Designing a minibinder for the flagellar protein FliJ

The target is FliJ, with the sequence: MTMSQLQQTMATLRMSLAELQNKEQQLDALISQFRTQLQRLPRQVIYGRTPLEVSLSSMGEIEERLADTEATRRRLLAIKKTAMEELAALESVKQVDEARRSLSSLKRQARVEDESEETQSEIRRLESFIAEHSKLAEQVITARYQERHGG

The starting binder is: MRFFFLQILLYAARAFADEDDPEDRELVRELERDLEEVDDDDEDEKEEVAFVYVSKFFARANS

All structures and outcomes here are computed predictions about the interface, not measurements.

Does A15G/F51W improve or worsen predicted binding?

Result: It worsens it greatly. In the starting binder, Ala15 rests against the target's Asp97, and Phe51 against its Ile141, Thr142 and Tyr145. The candidate has no reliable pose. Glycine may loosen the first helix, or tryptophan may fit poorly in the third. The start remains the baseline.

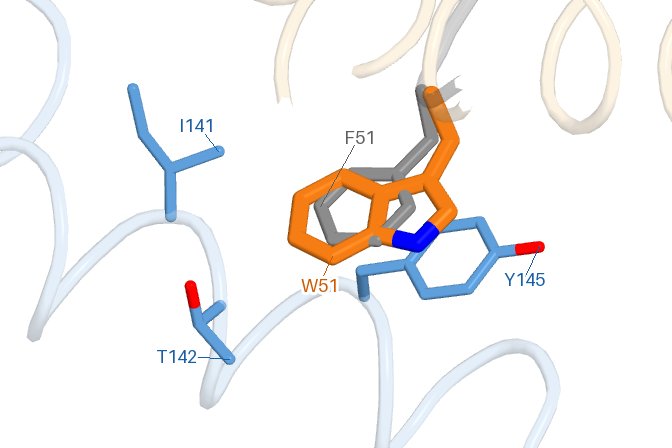
F51W beside the target's Ile141, Thr142 and Tyr145, with the old side chain gray, the new one orange and target residues blue. These views use one predicted model apiece and draw its polar contacts as dashes; the text goes by what most predictions agree on, which may be fewer bonds.

Is Y11A/E48R a predicted upgrade over the baseline?

Result: Yes, and it becomes the baseline. The binder's Tyr11 lay against the target's Met1, Leu6, Val93, Lys94 and Asp97, hydrogen bonding to Asp97; alanine keeps only Met1. Binder position 48 just grazes the target's Tyr145 and His149, before and after. These contacts do not explain the gain.

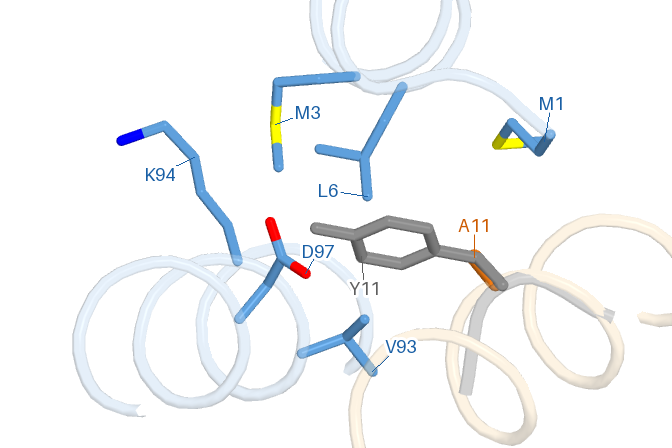
Y11A with the target's Met1, Leu6, Val93, Lys94 and Asp97.

Would you expect I8V/F51W to hurt or help binding?

Result: It is predicted to hurt, and is set aside. Shortened to valine, binder residue 8 keeps the target's Leu90 and Ile141 but loses Glu86. Trp51 keeps the target's Thr142 and Tyr145 but loses Ile141. Poorer packing at either site could be responsible. Both candidates containing Trp51 fare badly, though neither tests it alone.

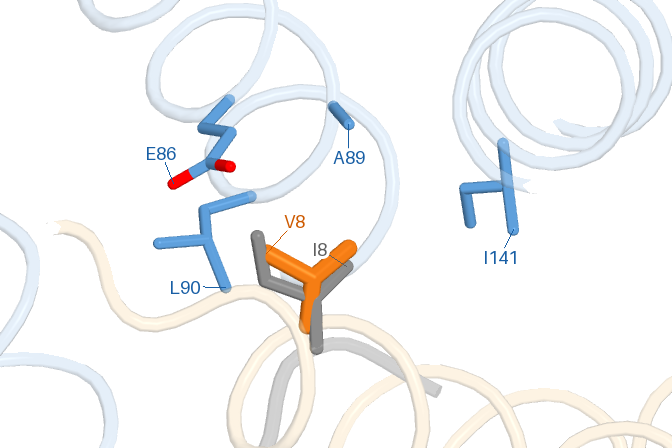
I8V with the target's Glu86, Ala89, Leu90 and Ile141.

Does F5T/R14N push the modelled affinity up or down?

Result: Far down, so the baseline stays. The binder's Phe5 lay against the target's Ile141, Arg144, Tyr145 and Arg148, while its Arg14 only brushed the target's Met1. Neither replacement makes a lasting contact. Losing the ring is the likelier cause, since small, polar threonine cannot cover an aromatic neighbour and long arginine side chains as phenylalanine does.

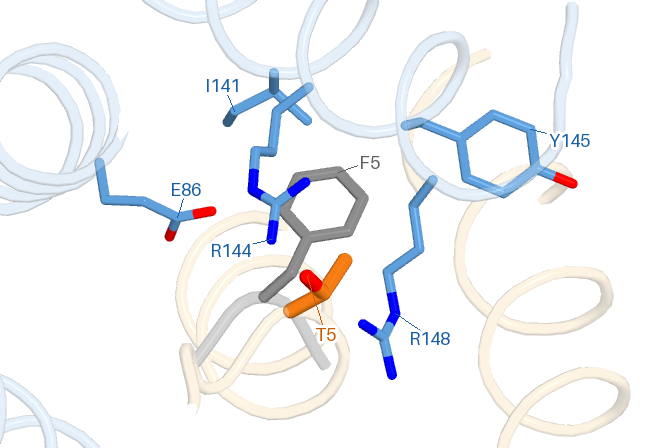
F5T with the target's Ile141, Arg144, Tyr145 and Arg148.

Is it true that A15I/D44I is predicted to bind more poorly than the baseline?

Result: Yes, much more poorly, and it is dropped. The binder's Ile15 adds packing on the target's Val93 and a backbone hydrogen bond to Arg100, while the binder's Phe16 loses its own bond to that arginine. At binder position 44, isoleucine still touches the target's His149 but cannot keep aspartate's salt bridge to Arg148. The lost charge pair may outweigh the added packing.

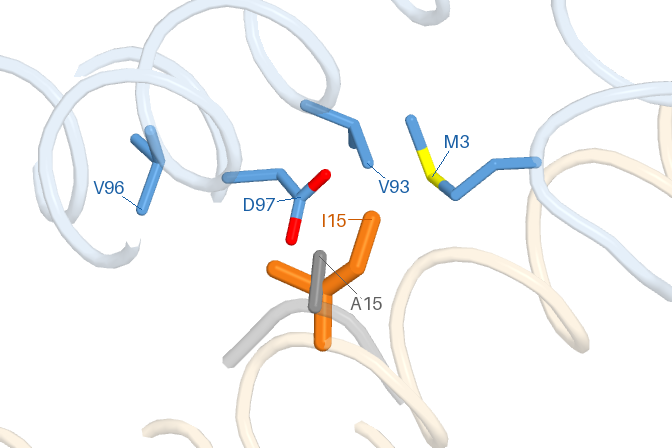
A15I with the target's Val93, Val96 and Asp97.

What verdict would you give F3W/A17V for predicted binding?

Result: Strongly unfavourable; the baseline holds. The binder's Phe3 sat against the target's Thr82, Ala83 and Glu86, whereas tryptophan finds no stable contact. In the binder's loop, valine loses Ala17's faint touch on the target's Arg100. Neighbouring binder residues 4, 5 and 16 also lose contacts, suggesting that the extra bulk unsettles the first helix.

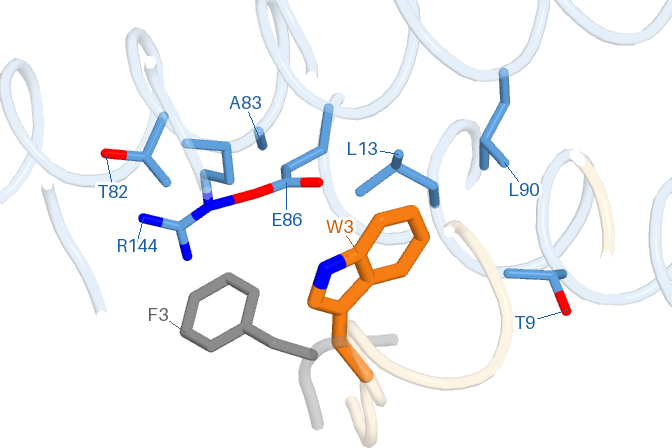
F3W with the target's Thr82, Ala83, Glu86 and surrounding residues.

Can you tell whether F3Y/D20R improves or worsens modelled binding?

Result: It worsens it sharply and is discarded. No dependable pose emerges. Tyrosine adds a hydroxyl to the binder ring that lay by the target's Thr82, Ala83 and Glu86. Arginine replaces the loop's Asp20, which hydrogen bonded to the target's Ser104. A positive charge may be unwelcome on this arginine-rich stretch of FliJ, although either replacement could be at fault.

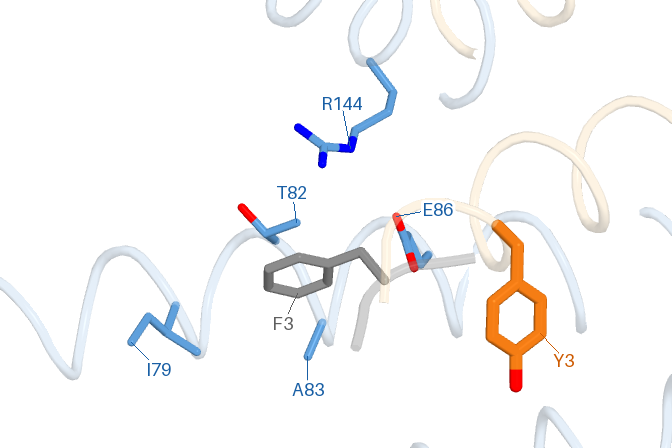
F3Y laid onto the baseline's pose, near the target's Thr82, Ala83 and Glu86.

Is F16L/F51Y an upgrade in predicted binding?

Result: Yes, and both replacements carry forward. The binder's Leu16 trades phenylalanine's contacts with the target's Val96 and Ala137 for Val93, keeping the backbone hydrogen bond to Arg100. Its Tyr51 retains the target's Ile141, Thr142 and Tyr145 and adds a hydrogen bond to Thr142. The binder's Arg14 also gains one to the target's Gln5. Leucine may nest better among the valines, but the credit cannot be divided.

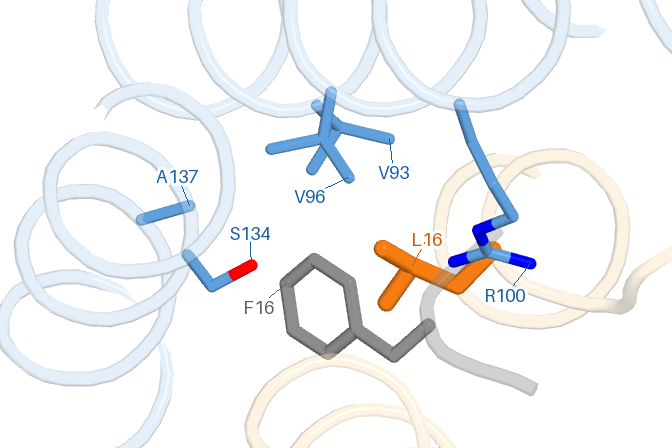
F16L with the target's Val93, Val96, Arg100 and Ala137.

Does A12N/E47D hurt or help binding in the prediction?

Result: It hurts badly, leaving no trustworthy pose, and is not kept. The binder's Ala12 sat just within reach of the target's Leu90, Val93 and Ile141, a greasy setting for polar asparagine. Its Glu47 formed a salt bridge with the target's Arg148 and a hydrogen bond with His149. Aspartate has the same charge but may be too short to reach them.

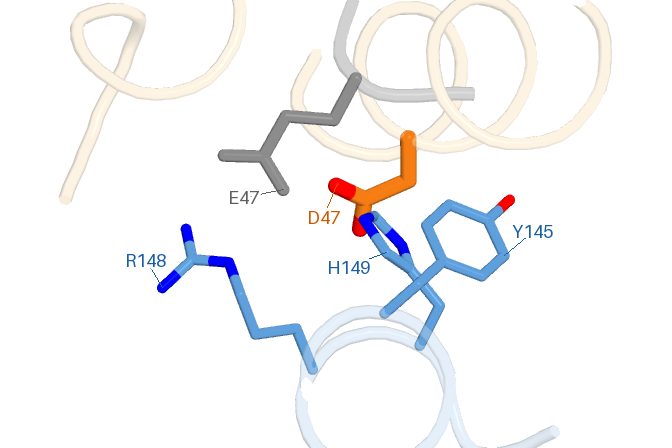
E47D laid onto the baseline's pose, near the target's Tyr145, Arg148 and His149.

In your opinion, does R14Q/D20Q move the computed affinity up or down?

Result: Steeply down, so the baseline stands. The binder's Arg14 packed against and hydrogen bonded to the target's Gln5, while its Asp20 now only skimmed the target's Ser104. The candidate cannot be placed with confidence. Removing both charges may matter, but such modest contacts do not readily explain so large a loss.

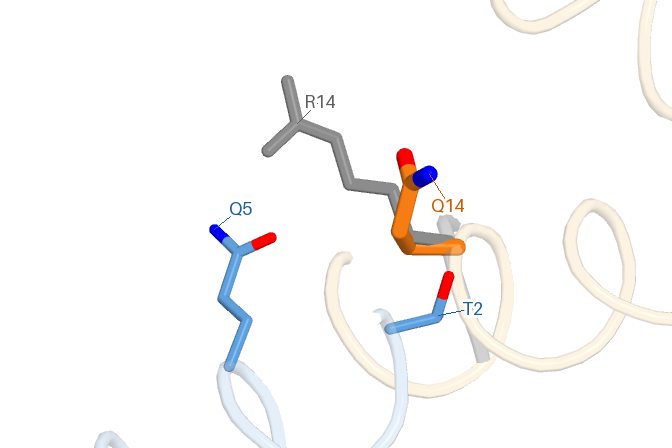
R14Q laid onto the baseline's pose, near the target's Thr2 and Gln5.

Suppose a colleague expects D18R/Y51F to bind more poorly than the baseline. Do the predictions agree?

Result: No, predicted binding is comparable, and the baseline is retained. In the binder's loop, Arg18 touches the target's Arg100 as aspartate did, despite bringing like charges together. The binder's Phe51 keeps the packing on the target's Ile141, Thr142 and Tyr145 but gives up the hydrogen bond. Unless the two replacements offset each other, the ring matters more than its hydroxyl.

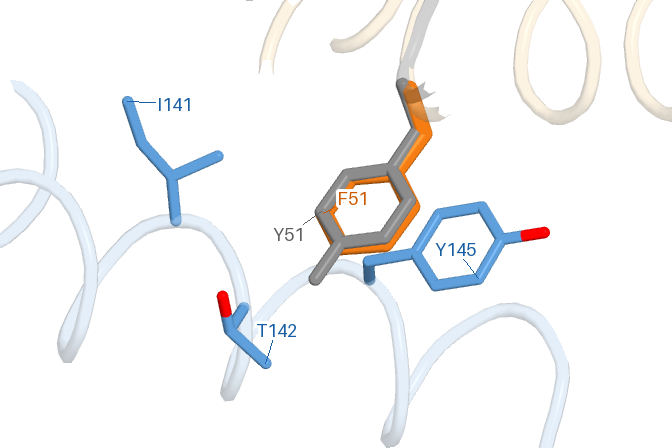
Y51F with the target's Ile141, Thr142 and Tyr145.

How would you judge F5Y/F58H for modelled binding?

Result: Very unfavourable, with no convincing pose, so it is left behind. The binder's Phe5 lay against the target's Arg144, Tyr145 and Arg148, and its Phe58 against Ser134, Ala137, Glu138 and Ile141. Both replacements keep a ring but make it more polar. Burying polar groups without partners is costly, which may be the trouble at either site.

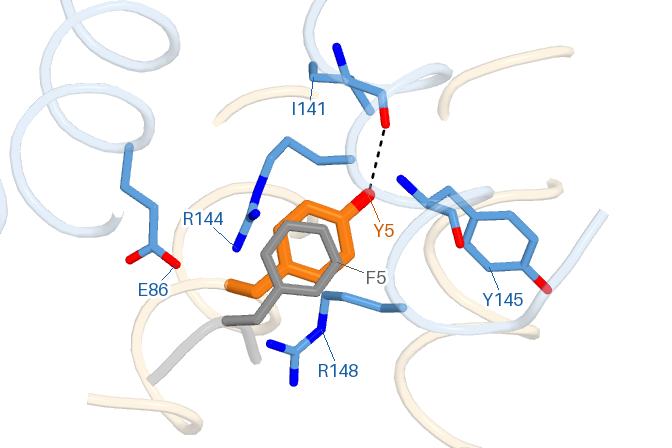
F5Y with the target's Ile141, Arg144, Tyr145 and Arg148.

Will M1S/N62E improve or worsen predicted binding?

Result: It improves it and becomes the baseline. Binder residue 1 has no persistent contact in either form. Near the end of the third helix, Asn62 only grazed the target, but glutamate packs on the target's Ser134 and Lys135, hydrogen bonding to Ser134 and the Lys135 backbone. The binder's Asp20 also gains a salt bridge to the target's Arg108. These additions plausibly outweigh having the target's like-charged Glu138 close to the new glutamate.

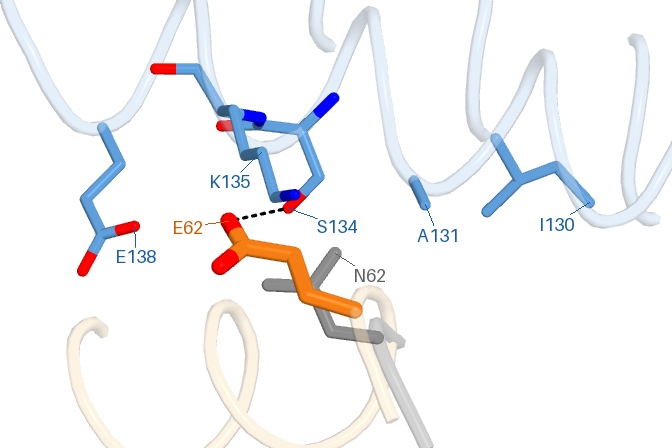
N62E with the target's Ser134, Lys135 and Glu138.

Would F4N/A12D be an upgrade in computed affinity?

Result: No, it is a severe downgrade without a credible pose, and is dropped. The binder's Phe4 covered the target's Thr9, Thr12 and Leu13, which small, polar asparagine is unlikely to do. At binder position 12, aspartate would put a charge by the target's Leu90, Val93 and Ile141. Both polar replacements of Ala12 accompany large losses, consistent with a hydrophobic site.

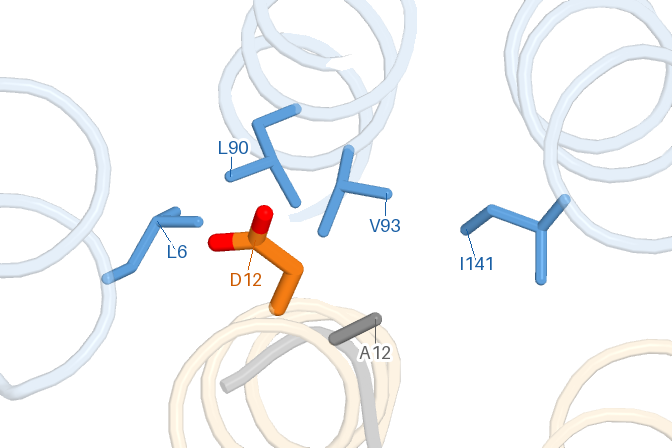
A12D laid onto the baseline's pose, near the target's Leu90, Val93 and Ile141.

Is E19D/D20L predicted to hurt or help?

Result: It hurts greatly, and the baseline is unchanged. No pose can be trusted. The binder's Glu19 hardly reached the target's Arg101, but its Asp20 hydrogen bonded to Ser104 and paired with Arg108, and leucine can do neither. Arginine, glutamine and leucine at position 20 all appear in much weaker predicted binders, suggesting that the acid matters, though each has a companion replacement.

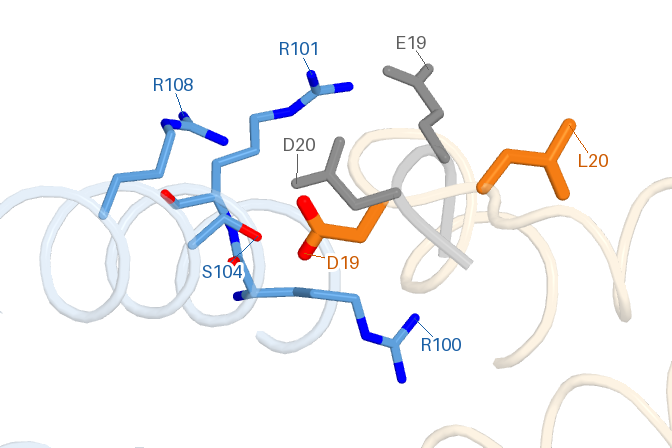
E19D/D20L laid onto the baseline's pose, near the target's Arg100, Arg101, Ser104 and Arg108.

Does D18Y/F58I send the expected affinity up or down?

Result: Down, so it is not adopted. The binder's Tyr18 stays on the target's Arg100 and adds a hydrogen bond to Ser104, but the nearby Asp20 loses its salt bridge to the target's Arg108. The binder's Ile58 keeps the target's Ser134 and Glu138 while losing Ala137 and Ile141. Isoleucine may be too small to stand in for the ring, or the loop may be disturbed.

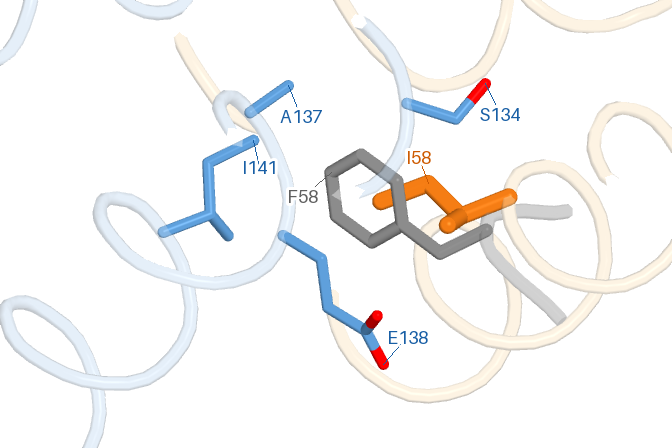
F58I with the target's Ser134, Ala137, Glu138 and Ile141.

The best design combines Y11A/E48R, F16L/F51Y and M1S/N62E. It is predicted to bind far better than the start, with a confidently modelled interface.

Its sequence is: SRFFFLQILLAAARALADEDDPEDRELVRELERDLEEVDDDDEDEKERVAYVYVSKFFARAES

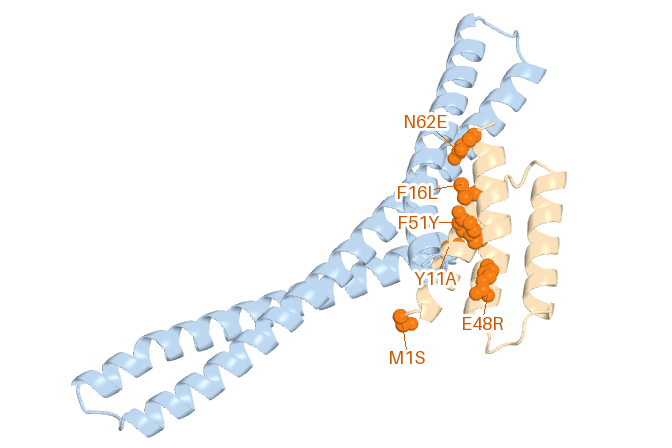
The final complex, with the target pale blue, the binder pale orange and side chains that differ from the start as orange spheres.

What does FliJ want from a binder? Since replacements came in pairs, each preference is an inference. On the binder's first helix, the predictions favor phenylalanine at 4 against the target's Thr9, Thr12 and Leu13, and at 5 against Arg144, Tyr145 and Arg148. They favor isoleucine at 8 by the target's Leu90, leucine at 16 by Val93 and Val96, arginine at 14 by Gln5, and alanine at 11, 12 and 15.

On the third helix, they favor tyrosine or phenylalanine at 51 and phenylalanine at 58, flanking the target's Ile141. Around this core they favor acids on the binder: Asp20 for the target's Ser104 and Arg108, Asp44 and Glu47 for Arg148 and His149, and Glu62 for Ser134 and Lys135.

The predictions argue against removing or shortening those acids, putting polar side chains at binder positions 4, 5, 12 or 58, enlarging Phe3, and using tryptophan at 51. Extra contacts alone are no guarantee of better predicted binding.